A minibinder against an archaeal Toprim domain protein

The binder covers a helical face of the Toprim domain-containing protein from Candidatus Bathyarchaeota archaeon, where a small hydrophobic patch lies among charged and polar side chains, bordered by loops. All structures and effects on binding here are a prediction model's estimates, presumably reasonable but not measured.

Target sequence: MSDSLQRKIDEIEQLLDNLILETQRGIPIIVEGPRDVLSLKKLQVRGDFFLAKTQGKSFLNVLKEIESSGKDEVILLLDFDKRGKDMTTYLKKNLENRRIRANIIFWKKLLGLIGRDVKDIEGLATYIQTLHKKLGKNVLCQIY

Starting binder, 82 residues: GFREDFYDLLALLVREGAPEYRKYIEALERAETMDDLLLLFRPFARKMRRGMAAGEVSPEAERRFYEVLAEYRVAAREHARQ

In silico complex, binder last:
């Protein structure tokens, strides 16, 4: 019964560990807004972030920011709903046309694992805390 | 110290045929602060424990891991006091 929940948590944690490693290698993340950044920072994902939604600005602004950064790869972590899926497709195409690798692997895996339960990256940290509570705890703490 | 011993362990793992740890060396070389080092150690330690549980880690690398883990714990406690 709890083995299925434990395997889901293990997969999420491995995904987050790989994400942390990629950001520590200097690869930036595109999220929709500042609350997504806060959620990822609670999960120990730190590094450079680009915001796809800037008040009063088009998505061309984020593309220009990424080009100006000199980065040749970015990770996309947008919302899991229809708008977020459409945005992921749009940004991936436009980044790759500019010879910037658009890594959607983390987004696709999260969508598959939790997309029915979580609508956006903003809610990710709270959702993971909820899963640990259902398991009765402290699996993450034992690793340290 | 902790950074040097962490690097030496990563280098040992690569020499023993685990090239996936090269990404960790790259991240370690970019690390500028103690926060960077401590953050990097967490995913490394979890991966290392999975490898040890699967019998994929040499006895020497396992021994060194526990030495570096002890250093990590000291460094993390001292850093938290700042």
């Amino acid at each position: 019964m709890s083995d299925s929940l434990q395997r889901k948590i293990d997969e999420i944690e491995q995904l987050l560990d790989n994400l942390i490693l990629e950001t520590q290698r200097g690869i930036p993340i595109i999220v929709e807004g500042p609350r997504d950044v806060l959620s990822l920072k609670k999960l120990q994902v730190r590094g450079d972030f680009f915001l796809a939604k800037t008040q009063g600005k088009s998505f061309l602004n984020v593309l220009k920011e990424i080009e100006s950064s000199g980065k040749d790869e970015v990770i996309l972590l947008l919302d899991f709903d229809k708008r977020g899926k459409d945005m992921t497709t749009y940004l991936k195409k436009n980044l790759e046309n500019r010879r910037i690798r658009a890594n959607i692997i983390f987004w696709k895996k999260l969508l598959g694992l939790i997309g029915r339960d979580v609508k956006d990256i903003e809610g990710l940290a709270t959702y993971i805390q909820t899963l640990h509570k259902k398991l009765g705890k402290n699996v993450l703490c034992q690793i340290y | 110290g902790f950074r040097e011993d962490f690097y030496d362990l990563l280098a040992l793992l690569v020499r023993e045929g685990a090239p996936e740890y090269r990404k960790y060396i790259e991240a370690l070389e970019r690390a500028e602060t103690m926060d960077d080092l401590l953050l990097l150690f967490r995913p490394f330690a979890r991966k290392m424990r999975r490898g040890m549980a699967a019998g994929e880690v040499s006895p020497e690398a396992e021994r060194r891991f526990y030495e570096v883990l002890a250093e990590y714990r000291v460094a993390a406690r001292e850093h938290a006091r700042q």

At the start, binder helix 2 rests on target L21, Q24 and R25, with salt bridges from binder K23 to target E22 and from binder E26 to target R25. Helix 3 covers target D17 and I20 and reaches the C-terminal I143 and Y144. Both chains have an R46.

Computed for L40P/A45V/R46Y: much weaker binding than the start. The candidate has no reliable placement on the target. Tyrosine cannot keep the salt bridge from binder R46 to target D17, and proline may distort helix 3, but the swaps are not separated.

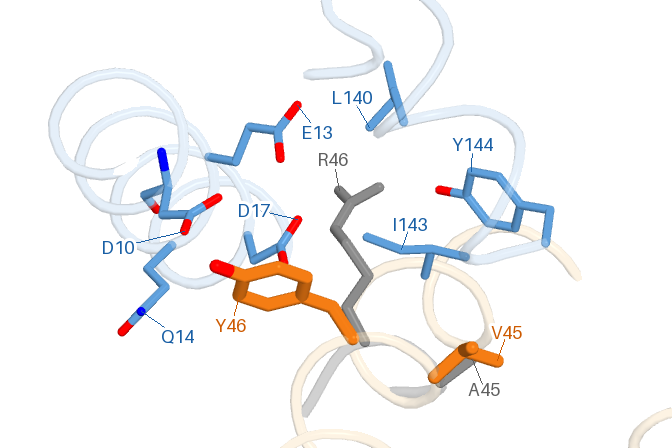
R46Y and A45V laid onto the earlier pose near target D17, I143 and Y144, with old side chains gray, new ones orange and target residues blue. Only one of the repeated predictions is pictured each time, with dashes for its possible hydrogen bonds; the text goes by what most predictions agree on, which may be fewer bonds.

Applied to the running best, R46H is predicted to be roughly binding-neutral. Histidine gives up the salt bridge but hydrogen-bonds to target D17 and Y144 and lies against both, which plausibly compensates. The start remains the running best.

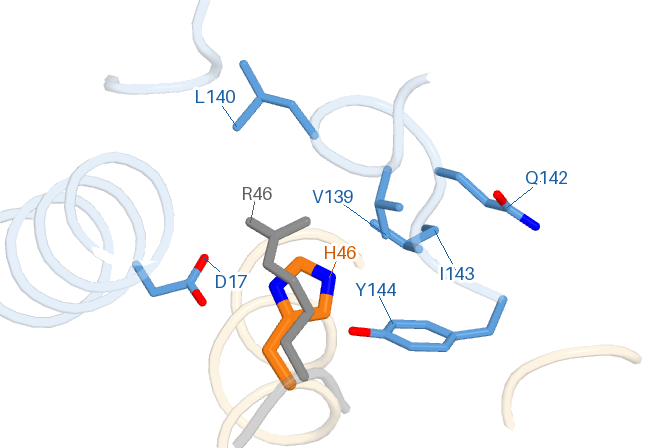
R46H beside target D17, I143 and Y144.

If Y24W/A27L/R46E is introduced, the predicted verdict is severe impairment. No dependable pose emerges. Glutamate at binder position 46 would face the like charge of target D17, while the larger helix 2 side chains might crowd target L21 and Q24.

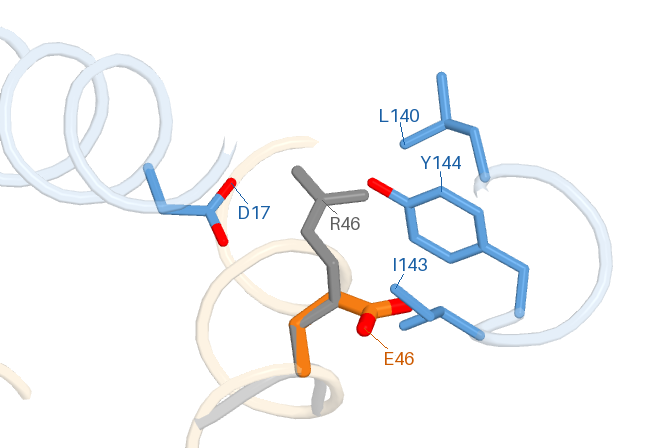
R46E laid onto the earlier pose near target D17 and Y144.

Candidate K23N/Y24R/D36G gives a large loss of predicted affinity. Its docking is uncertain, so only the old contacts offer clues. Asparagine cannot form the salt bridge to target E22, arginine puts charge where a ring covered target L21, and glycine may loosen helix 3.

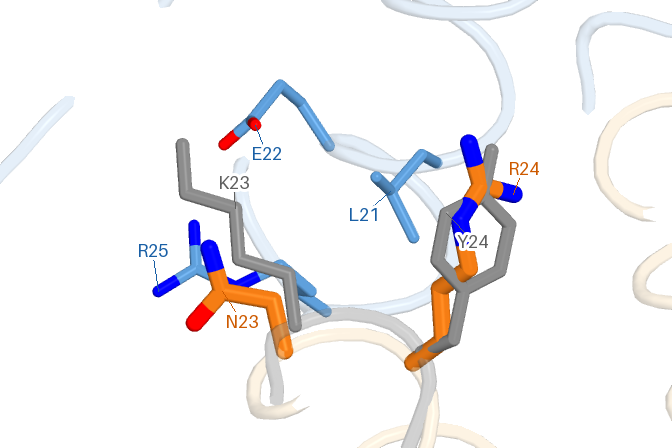
K23N and Y24R on the earlier pose, with target L21, E22 and R25.

With E16Q/R50Q in place, predicted binding rises. On helix 3, binder R50 only leaned on target Q14, whereas Q50 hydrogen-bonds to it, as two amides readily can. Binder R42 also gains a salt bridge to target D17. Position 16, on helix 1, makes no lasting contact either way, so R50Q is the likelier contributor, though it is not tested alone. Both swaps carry forward.

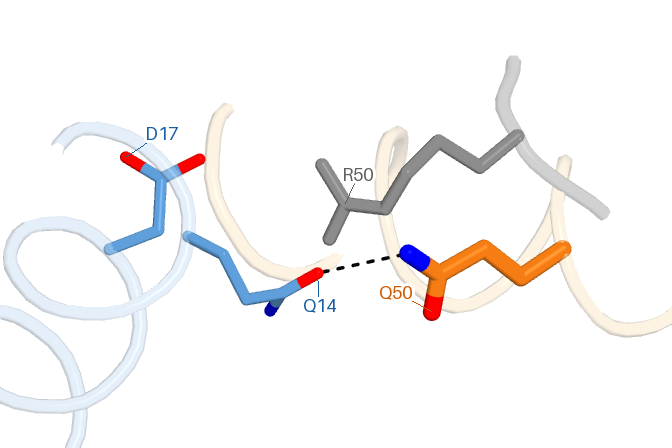
R50Q beside target Q14 and D17.

Computed for R30E/L40F: far weaker binding than the running best. The binder finds no settled position. Its R30, on helix 2, had hydrogen-bonded to the backbone of target Q24 and lain along R25 and G26. Glutamate cannot donate that bond, and phenylalanine at binder position 40 may be too bulky beside target Q24.

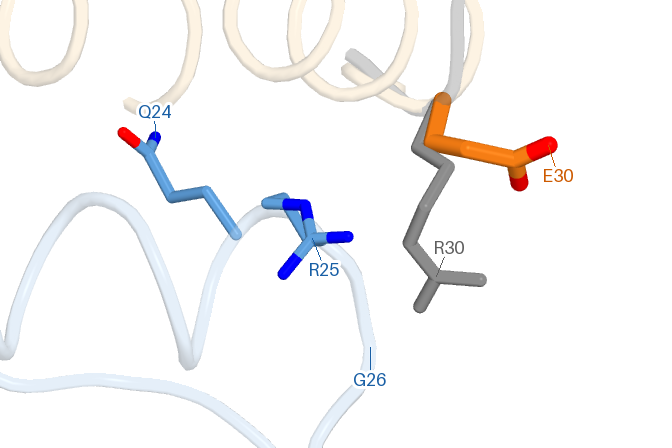
R30E on the earlier pose, with target Q24, R25 and G26.

Applied to the running best, P43V strongly favors modelled binding and is kept. Proline touched target D17, I20 and L21, and valine retains D17 and I20. Elsewhere, binder D36 gains a salt bridge to target R46, while binder R42 loses its bridge to target D17. These contacts hardly explain so large a gain. Possibly, replacing proline steadies helix 3 while keeping a small hydrophobic group against target I20.

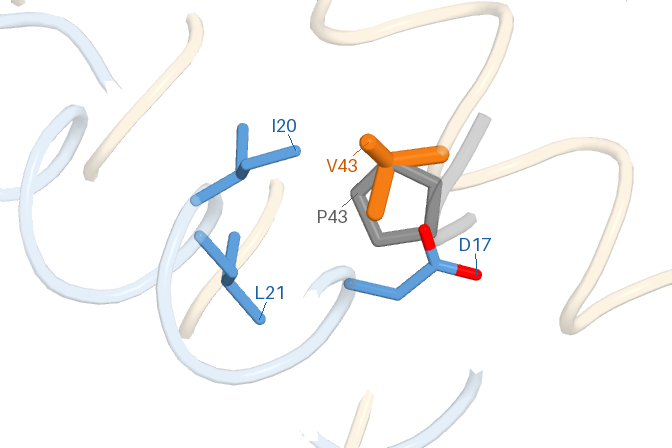
P43V beside target D17, I20 and L21.

If E71A is introduced, the expected verdict is essentially no change. Neither side chain at this helix 4 position engages the target consistently, and the swap is not kept.

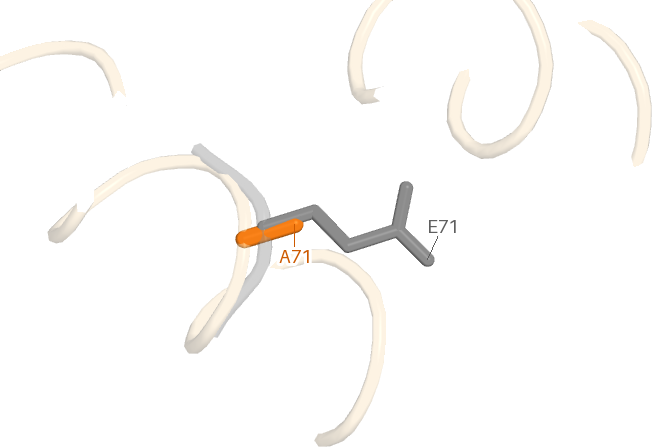
E71A, with no target residue close enough to draw.

Candidate Y24V/A45L/R46H shows a steep loss of predicted affinity. It yields no trustworthy pose. Valine may fall short of target L21, leucine may crowd target Y144, and histidine would give up the salt bridge to target D17. R46H was tolerated in the starting binder, but that does not clear it here.

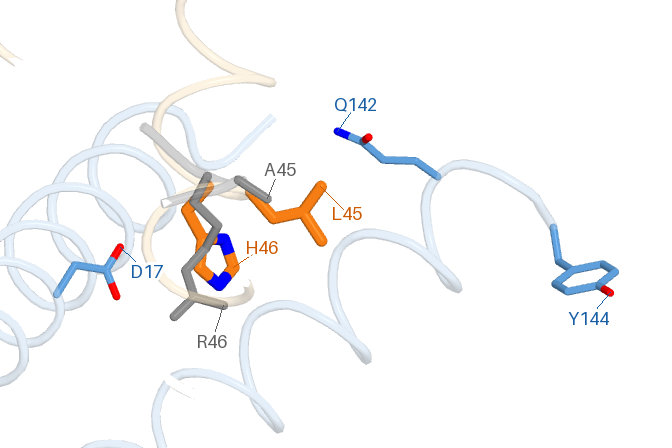
R46H and A45L near target D17, Q142 and Y144.

With K23E/R30D/A45W in place, computed binding falls sharply. The binder adopts a different pose, in which its E23 pairs with target K53, its D30 pairs with target R35, and W45 has no stable partner. The two charge reversals plausibly spoil the fit of helix 2 around target E22 and Q24, and the new salt bridges apparently do not make up for it.

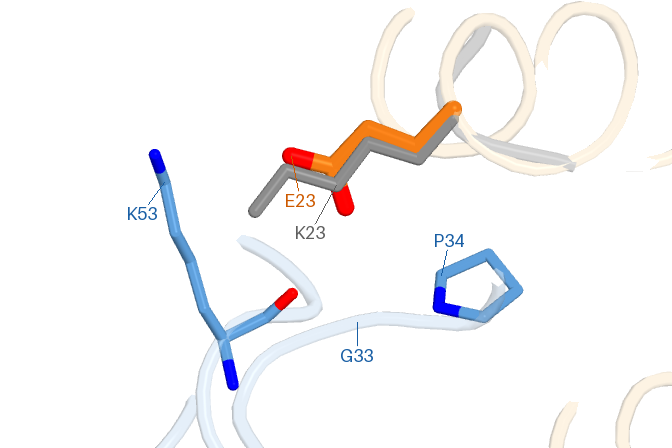
K23E near target G33, P34 and K53, with the old binder laid onto the new pose.

Computed for D36E/L39I/A45K: tighter binding. On helix 3, I39 keeps leucine's contacts with target I20, Q44 and R46. Binder E36 now rests against target R46, while binder D35 takes over the salt bridge to it. Binder K45 loses alanine's contact with target Y144, and binder R30 its backbone hydrogen bond, but binder R42 regains target D17 and hydrogen-bonds to target Q44. This rearranged polar network may explain the gain, though no single swap can be credited. All three carry forward.

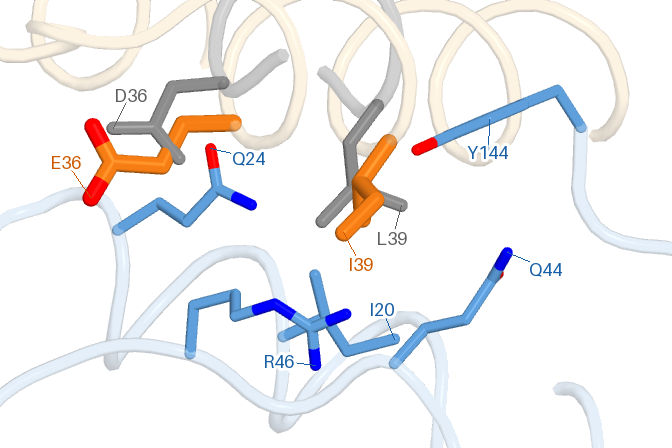
L39I and D36E beside target I20, Q24, Q44 and R46.

Applied to this running best, R46H strongly disfavors predicted binding. Binder R46 now bridges both target E13 and D17, and with histidine no reliable pose remains. The same swap was neutral at the start, when histidine could also lean on target Y144. The running best no longer holds that residue steadily, so it may depend more on arginine's reach and charge.

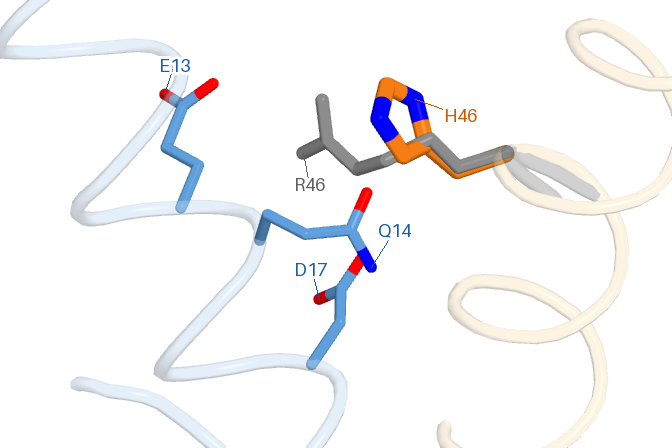
R46H on the earlier pose, with target E13, Q14 and D17.

If R30Q/L40E/H79F is introduced, the modelled verdict is marked impairment. The binder's placement becomes doubtful. Glutamine may cover target R25 and G26 less well than arginine, and binder E40 would bring charge near hydrophobic target L21. Binder H79, on helix 4, had no regular contact to lose.

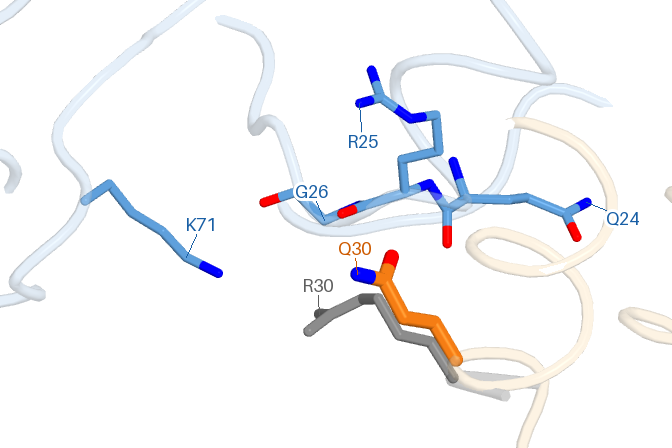
R30Q on the earlier pose, with target Q24, R25, G26 and K71.

Candidate Y72R comes out near parity in predicted affinity and is set aside. This helix 4 position touched target Y144 at the start, but neither residue now holds a contact. Binder R30 recovers its bond to the target Q24 backbone while binder D35 and E36 let go of target R46, perhaps an even trade.

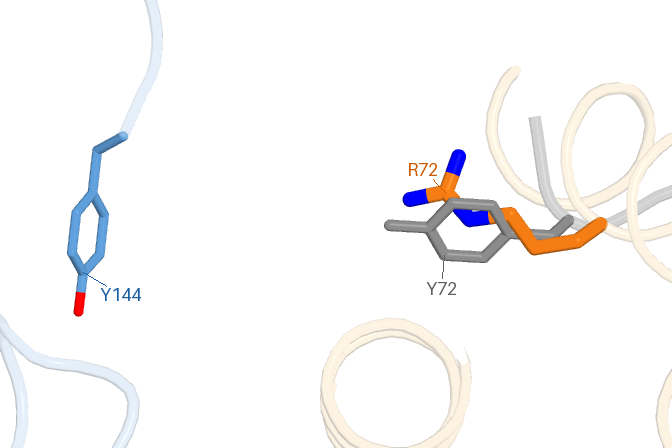
Y72R with target Y144.

With E26D in place, expected binding stays about level. The shorter acid on helix 2 keeps the salt bridge to target R25 but no longer lies along it, suggesting that charge matters more than length here. The running best retains E26.

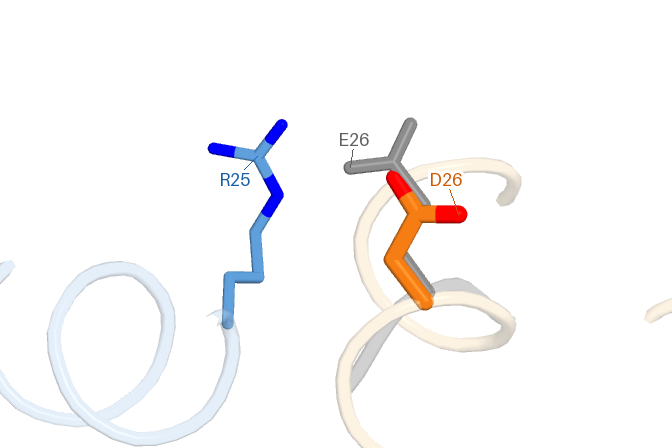
E26D beside target R25.

Computed for A27Q/R46I: much weaker binding. No convincing complex forms. Isoleucine cannot pair with target E13 or D17, and glutamine may not fit where binder A27 sat against target Q24. Either could be responsible.

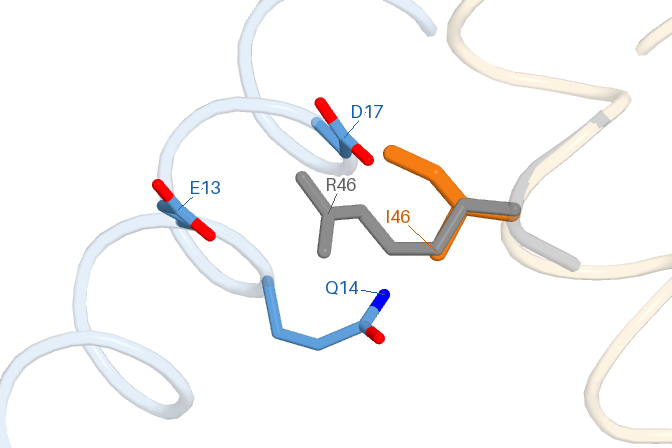
R46I on the earlier pose, with target E13, Q14 and D17.

The overall best carries E16Q/D36E/L39I/P43V/A45K/R50Q. Its interface is modelled with confidence, and it is predicted to bind far better than the start.

Final binder: GFREDFYDLLALLVRQGAPEYRKYIEALERAETMDELLILFRVFKRKMRQGMAAGEVSPEAERRFYEVLAEYRVAAREHARQ

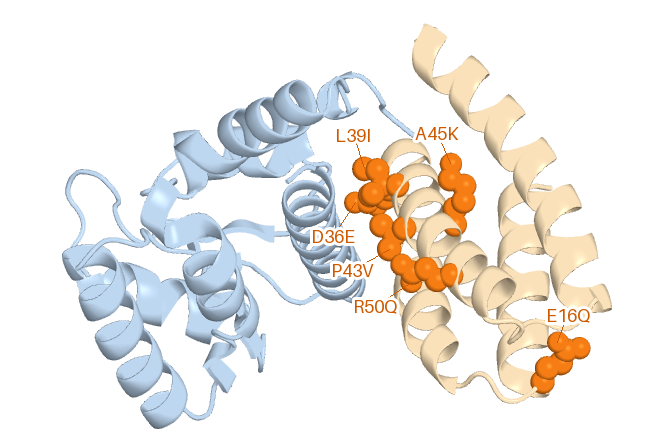
The final complex, with the target pale blue, the binder pale orange and side chains that differ from the start as orange spheres.

The predictions favor a binder whose helix 3 covers target I20 with branched hydrophobic side chains at positions 39 and 43, valine in place of proline at 43 being the clearest single gain. Around these belong matched polar partners: binder R42 and R46 for target D17, with the latter also reaching target E13, binder Q50 for target Q14, and acids at binder 35 and 36 beside target R46. On helix 2, the favored design keeps K23 and Y24 over target L21, a small A27 against target Q24, R30 along target R25 and G26, and either acid at 26 for target R25. The isolated helix 4 swaps make little difference.

The predictions argue against replacing binder R46 once it bridges both target acids, despite the earlier tolerance of histidine. They also caution against acids at binder 23 or 30, bulk at 27, and replacing Y24 or L40, although those warnings rest only on candidates with several swaps.